Interviewer: Let's start with the two chains. The target is an S1 RNA-binding domain-containing protein from Coprobacillaceae, possibly just one domain of it. The binder is a nanobody of 117 residues.

Target sequence: MEHRVKVGDIIDVTITGIQPYGAFASLPDHSSGLIHISEISDKFVRSVESFVHVGESIRVKVIDIDEVTHQAKLSLKAMHSAKESTKRA

Starting nanobody sequence: QVQLVESGGGLVQPGGSLRLSCAASRSIFRYSIMGWYRQAPGKERESVASHLRDGSTWYADSVKGRFTISRDNAKNTVYLQMNSLKPEDTAVYYCTTVRVRTEEESWGQGTQVTVSS

Here is the predicted structure of the unmutated complex.
Amino acid sequence: MEHRVKVGDIIDVTITGIQPYGAFASLPDHSSGLIHISEISDKFVRSVESFVHVGESIRVKVIDIDEVTHQAKLSLKAMHSAKESTKRA
Amino acid sequence: QVQLVESGGGLVQPGGSLRLSCAASRSIFRYSIMGWYRQAPGKERESVASHLRDGSTWYADSVKGRFTISRDNAKNTVYLQMNSLKPEDTAVYYCTTVRVRTEEESWGQGTQVTVSS
Repeated sequence: MEHRVKVGDIIDVTITGIQPYGAFASLPDHSSGLIHISEISDKFVRSVESFVHVGESIRVKVIDIDEVTHQAKLSLKAMHSAKESTKRA
Repeated sequence: QVQLVESGGGLVQPGGSLRLSCAASRSIFRYSIMGWYRQAPGKERESVASHLRDGSTWYADSVKGRFTISRDNAKNTVYLQMNSLKPEDTAVYYCTTVRVRTEEESWGQGTQVTVSS
């Protein structure tokens, strides 16, 4: 089992914080991640707290890792739609 | 430890524009999502705009299309361009950072924006 996450990994993360722009998460390797509001669902998402809650464990895909902060960019929507495997910047 | 200093506030008429600046005492870009919050008298603070490390932005619905957040990495400065200002935009505006690893928030002292005829 690898402890270091990589782009493309599918992992369980724990939500640690909610902000208007997204949800912070703790990854299995203890690094930080963010699920941007645009990555929660293929459908319109009005608020982050309608979909996730602090302390919740959820399965997400790592779609990028910031080269400076090492924060992972996480996607919930990428778990549910092969035909919509798009990246959002 | 970072210190944030806002400037550019003032009195402006409805429909006018202001550009807020936030200068950081050291490079904050390594660790942080940058943002602007505001608080009107007697109201809770609200997030206005955020600029993430990957270049993406978020705006509150009340300011979309009127406000633009940007950052200048070379100057350790974040800006908020405010156009088509309305009286309900009157507030103290705070520059904020959120460290991505710890979720620690840092705040400036605020700059007053007053939109009044």

How does the starting design sit on the target?

Designer: It lays all three CDR loops across one face, mostly strands and the loops joining them. Residue numbers simply count along each chain, so they don't follow an antibody numbering scheme. Everything here, structures and outcomes alike, is computed by a prediction model rather than measured, and real binding may differ.

In CDR1, binder Ile33 packs against target Tyr21 and Phe24. In CDR2, Ser50 and Leu52 also meet Tyr21, while Trp58 covers Pro20 and Tyr21 and hydrogen-bonds to the backbone of Pro20. Two acid-base pairs flank that patch: binder Arg53 with target Asp66, and binder Asp54 with target Lys73. In CDR3, Val98 packs on Phe24, Val100 packs on Thr69 and Gln71 while its backbone hydrogen-bonds to Ser32, and Glu103 hydrogen-bonds to Thr16. From the framework, Tyr37 hydrogen-bonds to Gln19.

Interviewer: The starting design is our first incumbent, then. Take Ser50 in CDR2. Does S50D raise binding?

Designer: It doesn't; the model predicts a large drop, and the incumbent stays. Ser50 is a small residue resting against target Tyr21. With Asp50, the model can't settle on a position for the side chain. A likely reason is that a charged group is poorly suited to a spot facing an aromatic ring.

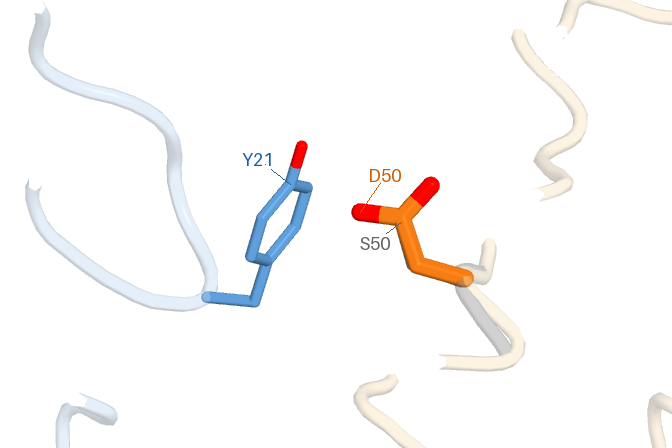
S50D laid onto the earlier design's pose, with the old side chain in gray, the new one in orange and target Tyr21 in blue. Here and below, any dashes link polar atoms that lie close in one sampled model; some don't hold up in repeat predictions, and the text doesn't count them.

Interviewer: Now two CDR3 mutations together, V100N and E103N. Is the pair expected to increase the binder's affinity for the target?

Designer: No; a large decrease is expected, so neither is kept. Val100 packs on target Thr69 and Gln71, and Glu103 hydrogen-bonds to Thr16 while packing on Thr16 and Phe24. Neither asparagine is placed reliably. Asn100 is more polar than valine and Asn103 is shorter than glutamate, which may hurt both contacts, but the variant can't say which matters more.

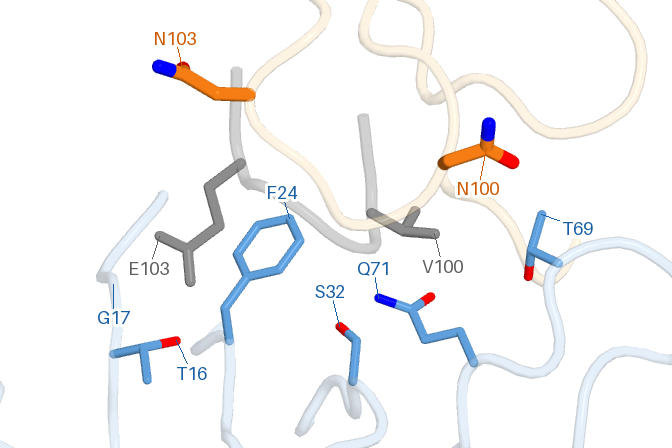
V100N and E103N laid onto the earlier design's pose, near target Thr16, Phe24, Ser32, Thr69 and Gln71.

Interviewer: Here is a broader change to the same loop: R99L, V100T, E103G and E104R. What happens to binding in that variant?

Designer: It likely goes down, and by a lot; the incumbent is unchanged. Arg99 and Glu104 have no steady target contact to begin with, whereas Val100 and Glu103 do. None of the four new side chains gets a dependable position. Gly103 has no side chain to reach Thr16, a plausible part of the loss, though four mutations at once hide their separate effects.

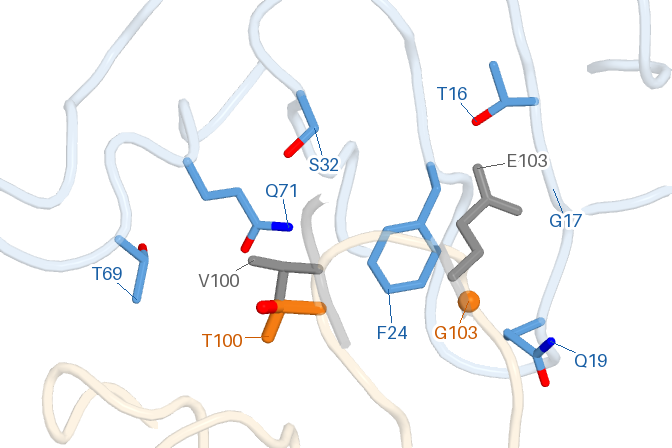
V100T and E103G, with target Thr16, Phe24, Ser32, Thr69 and Gln71 among the residues drawn.

Interviewer: Next, D54S in CDR2 with R101W in CDR3. Can I order that variant without worrying about losing binding?

Designer: No, binding likely drops sharply, and the incumbent holds its place. Asp54 forms a salt bridge with target Lys73, and Arg101 only grazes Ser32. Both replacements are modelled without a trustworthy position. Serine has no charge to offer Lys73, which may contribute, but the bulky Trp101 could equally be the problem.

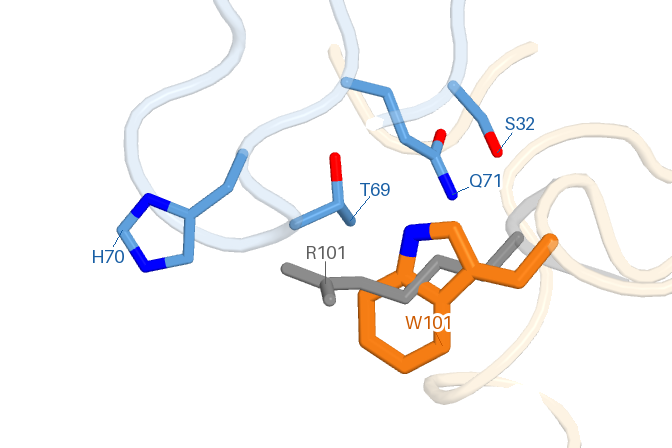
R101W, beside target Ser32, Thr69, His70 and Gln71.

Interviewer: Back to Val100, this time alone. Does V100H weaken the interaction between binder and target?

Designer: Yes, the model expects it to weaken the interaction greatly, so valine stays. Val100 sits in CDR3 against target Thr69 and Gln71, with its backbone bonded to Ser32. His100 has no reliable placement. Histidine is larger and more polar than valine, so it probably suits this packed position less well.

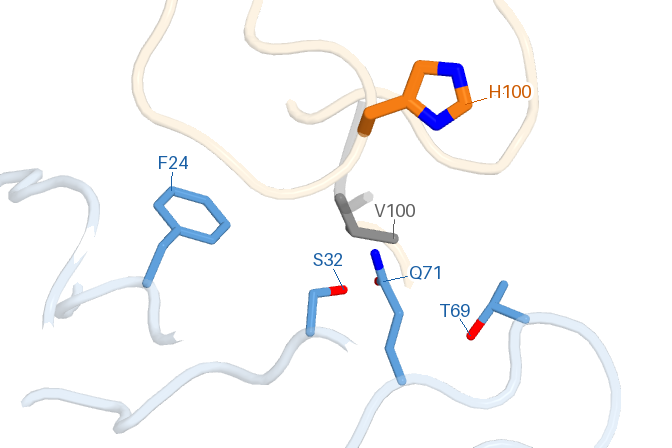
V100H, with target Phe24, Ser32, Thr69 and Gln71.

Interviewer: And Glu103 alone: does E103G render the binder less effective at binding the target?

Designer: Yes, less effective by prediction, a plain loss though not among the largest. The incumbent keeps Glu103, which hydrogen-bonds to target Thr16 and packs on Thr16 and Phe24. Glycine has no side chain with which to do either, and its own position is uncertain in the model.

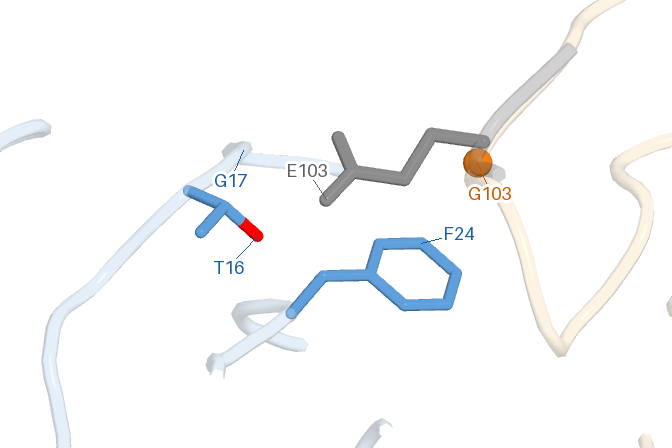
E103G, with target Thr16, Gly17 and Phe24.

Interviewer: Move to the other side of that loop. Does V98T raise binding?

Designer: It does; the predicted gain is large, and V98T joins the incumbent. Val98 packs on target Phe24, and Thr98 still does. Threonine is close to valine in size, which may be why the contact survives. Nearby, the backbone of Val100 gains a hydrogen bond to Gln71. That could help, though one extra bond may not account for so large a gain.

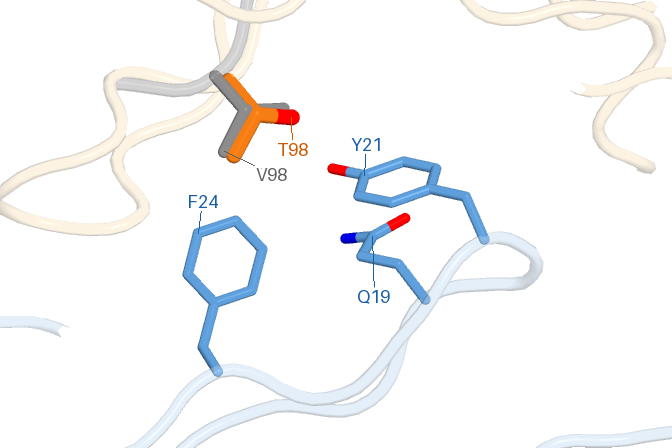
V98T, with target Gln19, Tyr21 and Phe24.

Interviewer: With Thr98 now in place, consider R30Y in CDR1 plus S50R in CDR2. Is an increase in affinity expected?

Designer: No; a large decrease is expected, and neither mutation is carried forward. Arg30 merely brushes target Val68, while Ser50 packs on Tyr21. Neither new side chain has a believable position. Arg50 is long and charged where a small residue fits against Tyr21, so it is a reasonable suspect, but R30Y can't be cleared.

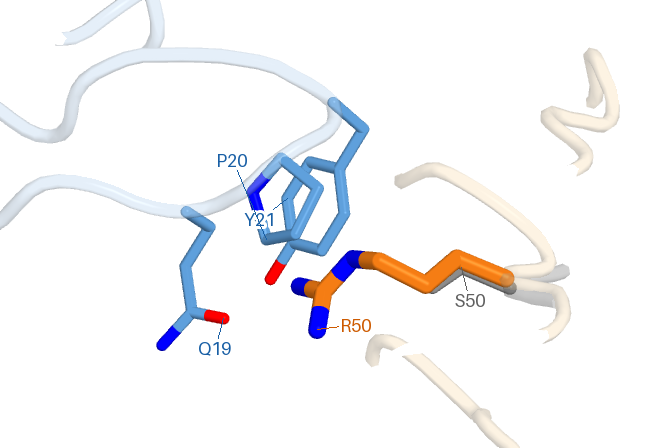
S50R laid onto the earlier design's pose, with target Gln19, Pro20 and Tyr21.

Interviewer: E103G comes up again, now beside Thr98. What happens to binding in this variant?

Designer: It likely goes down, this time by a large margin, so Glu103 remains. The glutamate's hydrogen bond to target Thr16 and its packing on Thr16 and Phe24 disappear, and Gly103 keeps no steady contact with the target. The missing side chain is again the simplest explanation.

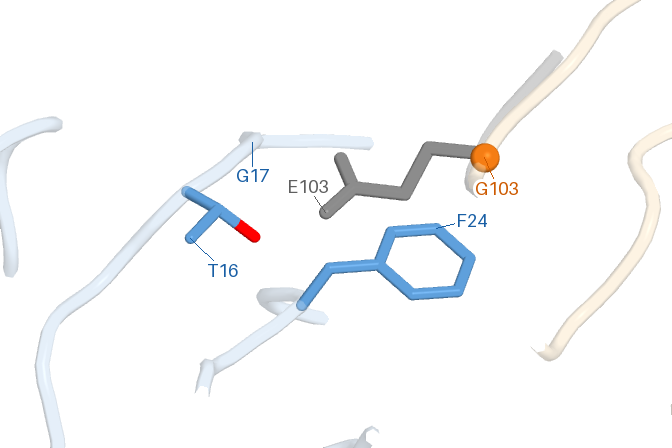
E103G in the Thr98 background, with target Thr16, Gly17 and Phe24.

Interviewer: Suppose position 103 gets a large side chain instead: E103Y, together with R101G. Can I order it without worrying about losing binding?

Designer: No, a steep drop is predicted, and the incumbent is unchanged. Arg101 only skims target Ser32 and Thr69, so Glu103 has more contact to lose. Tyrosine is bulky and lacks glutamate's charge, which may not suit the site by Thr16. Still, neither new residue is placed with confidence, and the two mutations aren't separated.

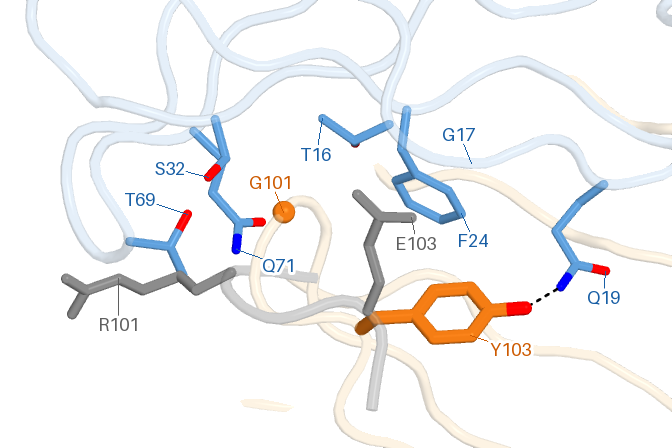
R101G and E103Y, with target Thr16, Phe24, Ser32, Thr69 and Gln71 among the residues drawn.

Interviewer: Back in CDR2, does S56D weaken the interaction between the binder and the target?

Designer: Yes, a plain weakening is predicted, and Ser56 stays for now. Ser56 hardly meets target His36, whereas Asp56 forms a salt bridge with Lys73. The backbone of Thr57 also gains a hydrogen bond to His36, and Val100 reaches Phe24. Against that, Tyr31 loses Val68, Arg53 loses Thr69, and the backbone of Val100 loses its bond to Ser32. Asp54 already pairs with Lys73, so a second acid nearby may add little and bring some charge repulsion.

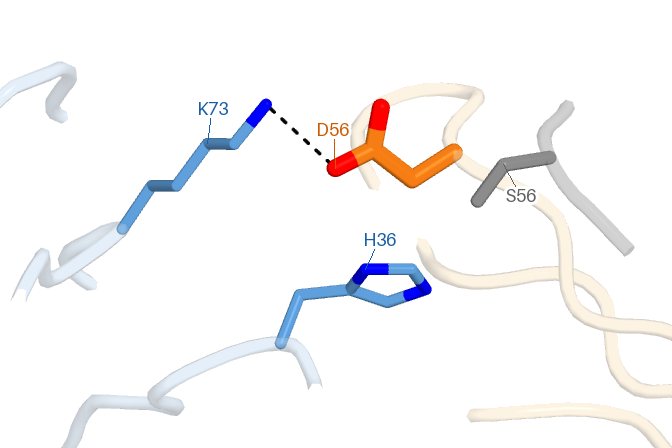
S56D, with target His36 and Lys73.

Interviewer: Now S56D with three companions: I33V, D54S and R101D. Does the set render the binder less effective at binding the target?

Designer: No, more effective, by a plain predicted margin; all four mutations enter the incumbent. Val33 keeps the packing on target Tyr21. Asp56 takes over the salt bridge with Lys73 and packs on His36, while Ser54 only grazes that lysine. Asp101 has just a slight touch on Ser32. The backbone of Thr57 bonds to His36 and Val100 packs on Phe24, though Val100's backbone gives up its bond to Gln71. One acid facing Lys73 may work better than two, but the companions were never tried singly, so the credit is shared.

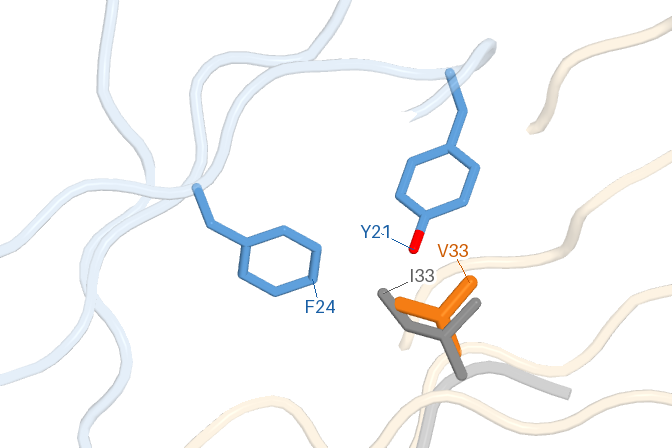
I33V, with target Tyr21 and Phe24.

Interviewer: From that new incumbent, take S50T, T57I, D101F and E103R. Does the combination raise binding?

Designer: It doesn't; it lowers it greatly in the prediction, and none is kept. Oddly, many contacts survive. Thr50 still packs on target Tyr21, Phe101 gains packing on Ser32 and Thr69, and Arg103 hydrogen-bonds to the backbone of Thr16 while packing on Thr16 and Phe24. The losses are the Thr57 backbone bond to His36 and Val100's packing on Phe24. Those seem too modest to explain the size of the drop.

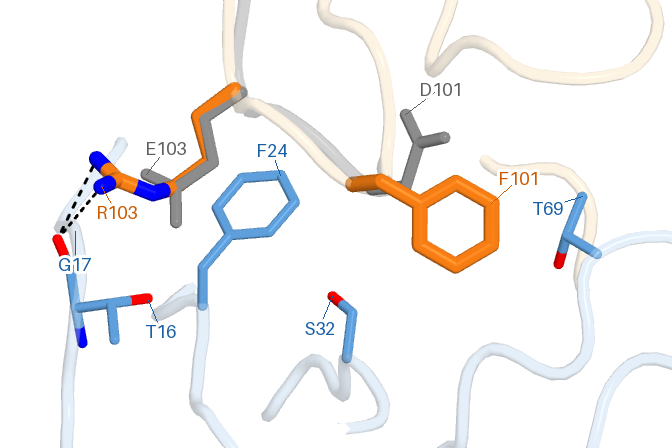
D101F and E103R, with target Thr16, Gly17, Phe24, Ser32 and Thr69.

Interviewer: Is V33M in CDR1, paired with E105S in CDR3, expected to increase affinity?

Designer: No; a large decrease is expected, so Val33 and Glu105 stay. Val33 packs on target Tyr21, and Glu105 hydrogen-bonds to Gln19. Neither replacement has a firm modelled position. Methionine is longer and more flexible than valine, which may upset the fit at Tyr21, but E105S could share the blame.

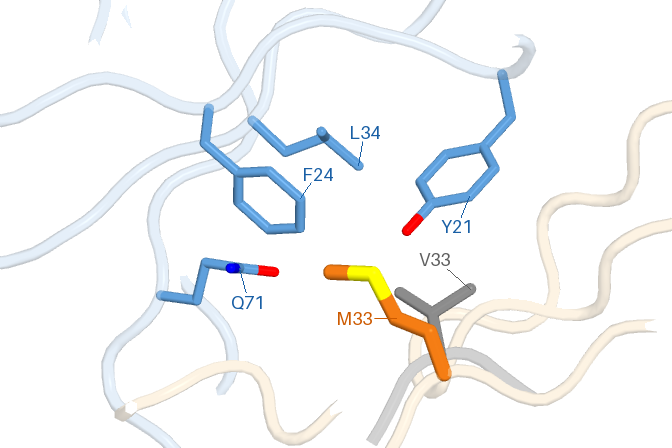
V33M, with target Tyr21, Phe24, Leu34 and Gln71.

Interviewer: Another pair across the same loops: Y31R and E105Q. What happens to binding?

Designer: It likely goes up, a plain gain, and both mutations are carried forward. The contacts don't explain why. Tyr31 packs on target Val68 and Thr69, while Arg31 keeps only Thr69. Glu105 hydrogen-bonds to Gln19, but Gln105 scarcely meets it. The prediction therefore suggests that the Gln19 bond is dispensable, at least alongside Arg31.

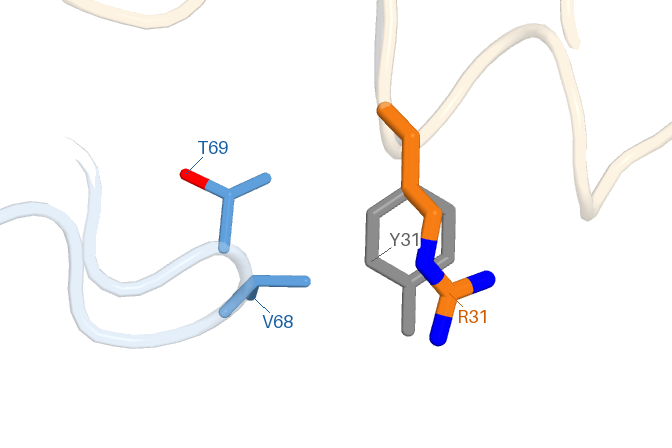
Y31R, with target Val68 and Thr69.

Interviewer: Then R30M, D56Y, W58I and E103A. Can I order that variant without worrying about losing binding?

Designer: No, binding likely drops heavily, and the incumbent is untouched. Arg30 makes only light contact with target Val68 and Thr69, but the other three do real work: Asp56 pairs with Lys73, Trp58 covers Pro20 and Tyr21, and Glu103 bonds to Thr16. None of the replacements is placed reliably. They remove a charge, an aromatic ring and a polar group respectively, a likely source of trouble, though the shares can't be divided.

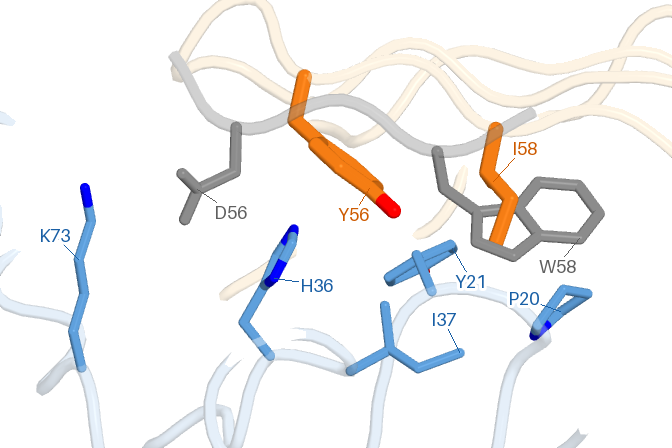
D56Y and W58I, with target Pro20, Tyr21, His36, Ile37 and Lys73.

Interviewer: So which design stands at the end?

Designer: The incumbent carrying Y31R, I33V, D54S, S56D, V98T, R101D and E105Q. It is predicted to bind far better than the starting design, with a confidently modelled interface.

Final nanobody sequence: QVQLVESGGGLVQPGGSLRLSCAASRSIFRRSVMGWYRQAPGKERESVASHLRSGDTWYADSVKGRFTISRDNAKNTVYLQMNSLKPEDTAVYYCTTTRVDTEEQSWGQGTQVTVSS

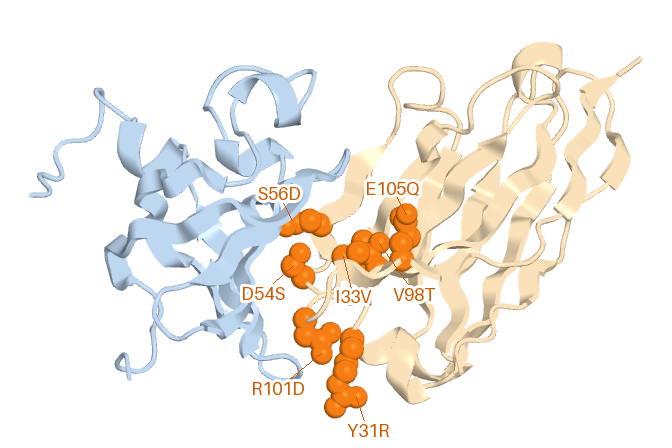
The whole final complex, with the target in pale blue, the binder in pale orange and the side chains that differ from the start as orange spheres.

Interviewer: What does this target want from a binder?

Designer: The predictions favor a snug, mostly uncharged center with a few well-placed polar contacts around it. Over target Pro20 and Tyr21, keep Trp58 and a small Ser50. Charge at position 50 looks harmful: S50D fails alone, and S50R fails in company. Position 33 favors a compact, branched side chain such as valine; methionine appears only in a losing pair.

In CDR3, keep Val100. Histidine fails there alone, and asparagine and threonine fail in groups. Yet threonine does well at position 98 against Phe24, so one polar swap can't predict another. Glu103, facing Thr16 and Phe24, is the clearest position to protect: glycine fails twice alone, and every other replacement sits in a losing group.

For charge, keep Arg53 opposite Asp66 and offer Lys73 an acid. Asp56 serves in the final design with Ser54 beside it, while adding Asp56 next to Asp54 is predicted to hurt. Arg31, Asp101 and Gln105 are acceptable in this setting, but their individual value remains open.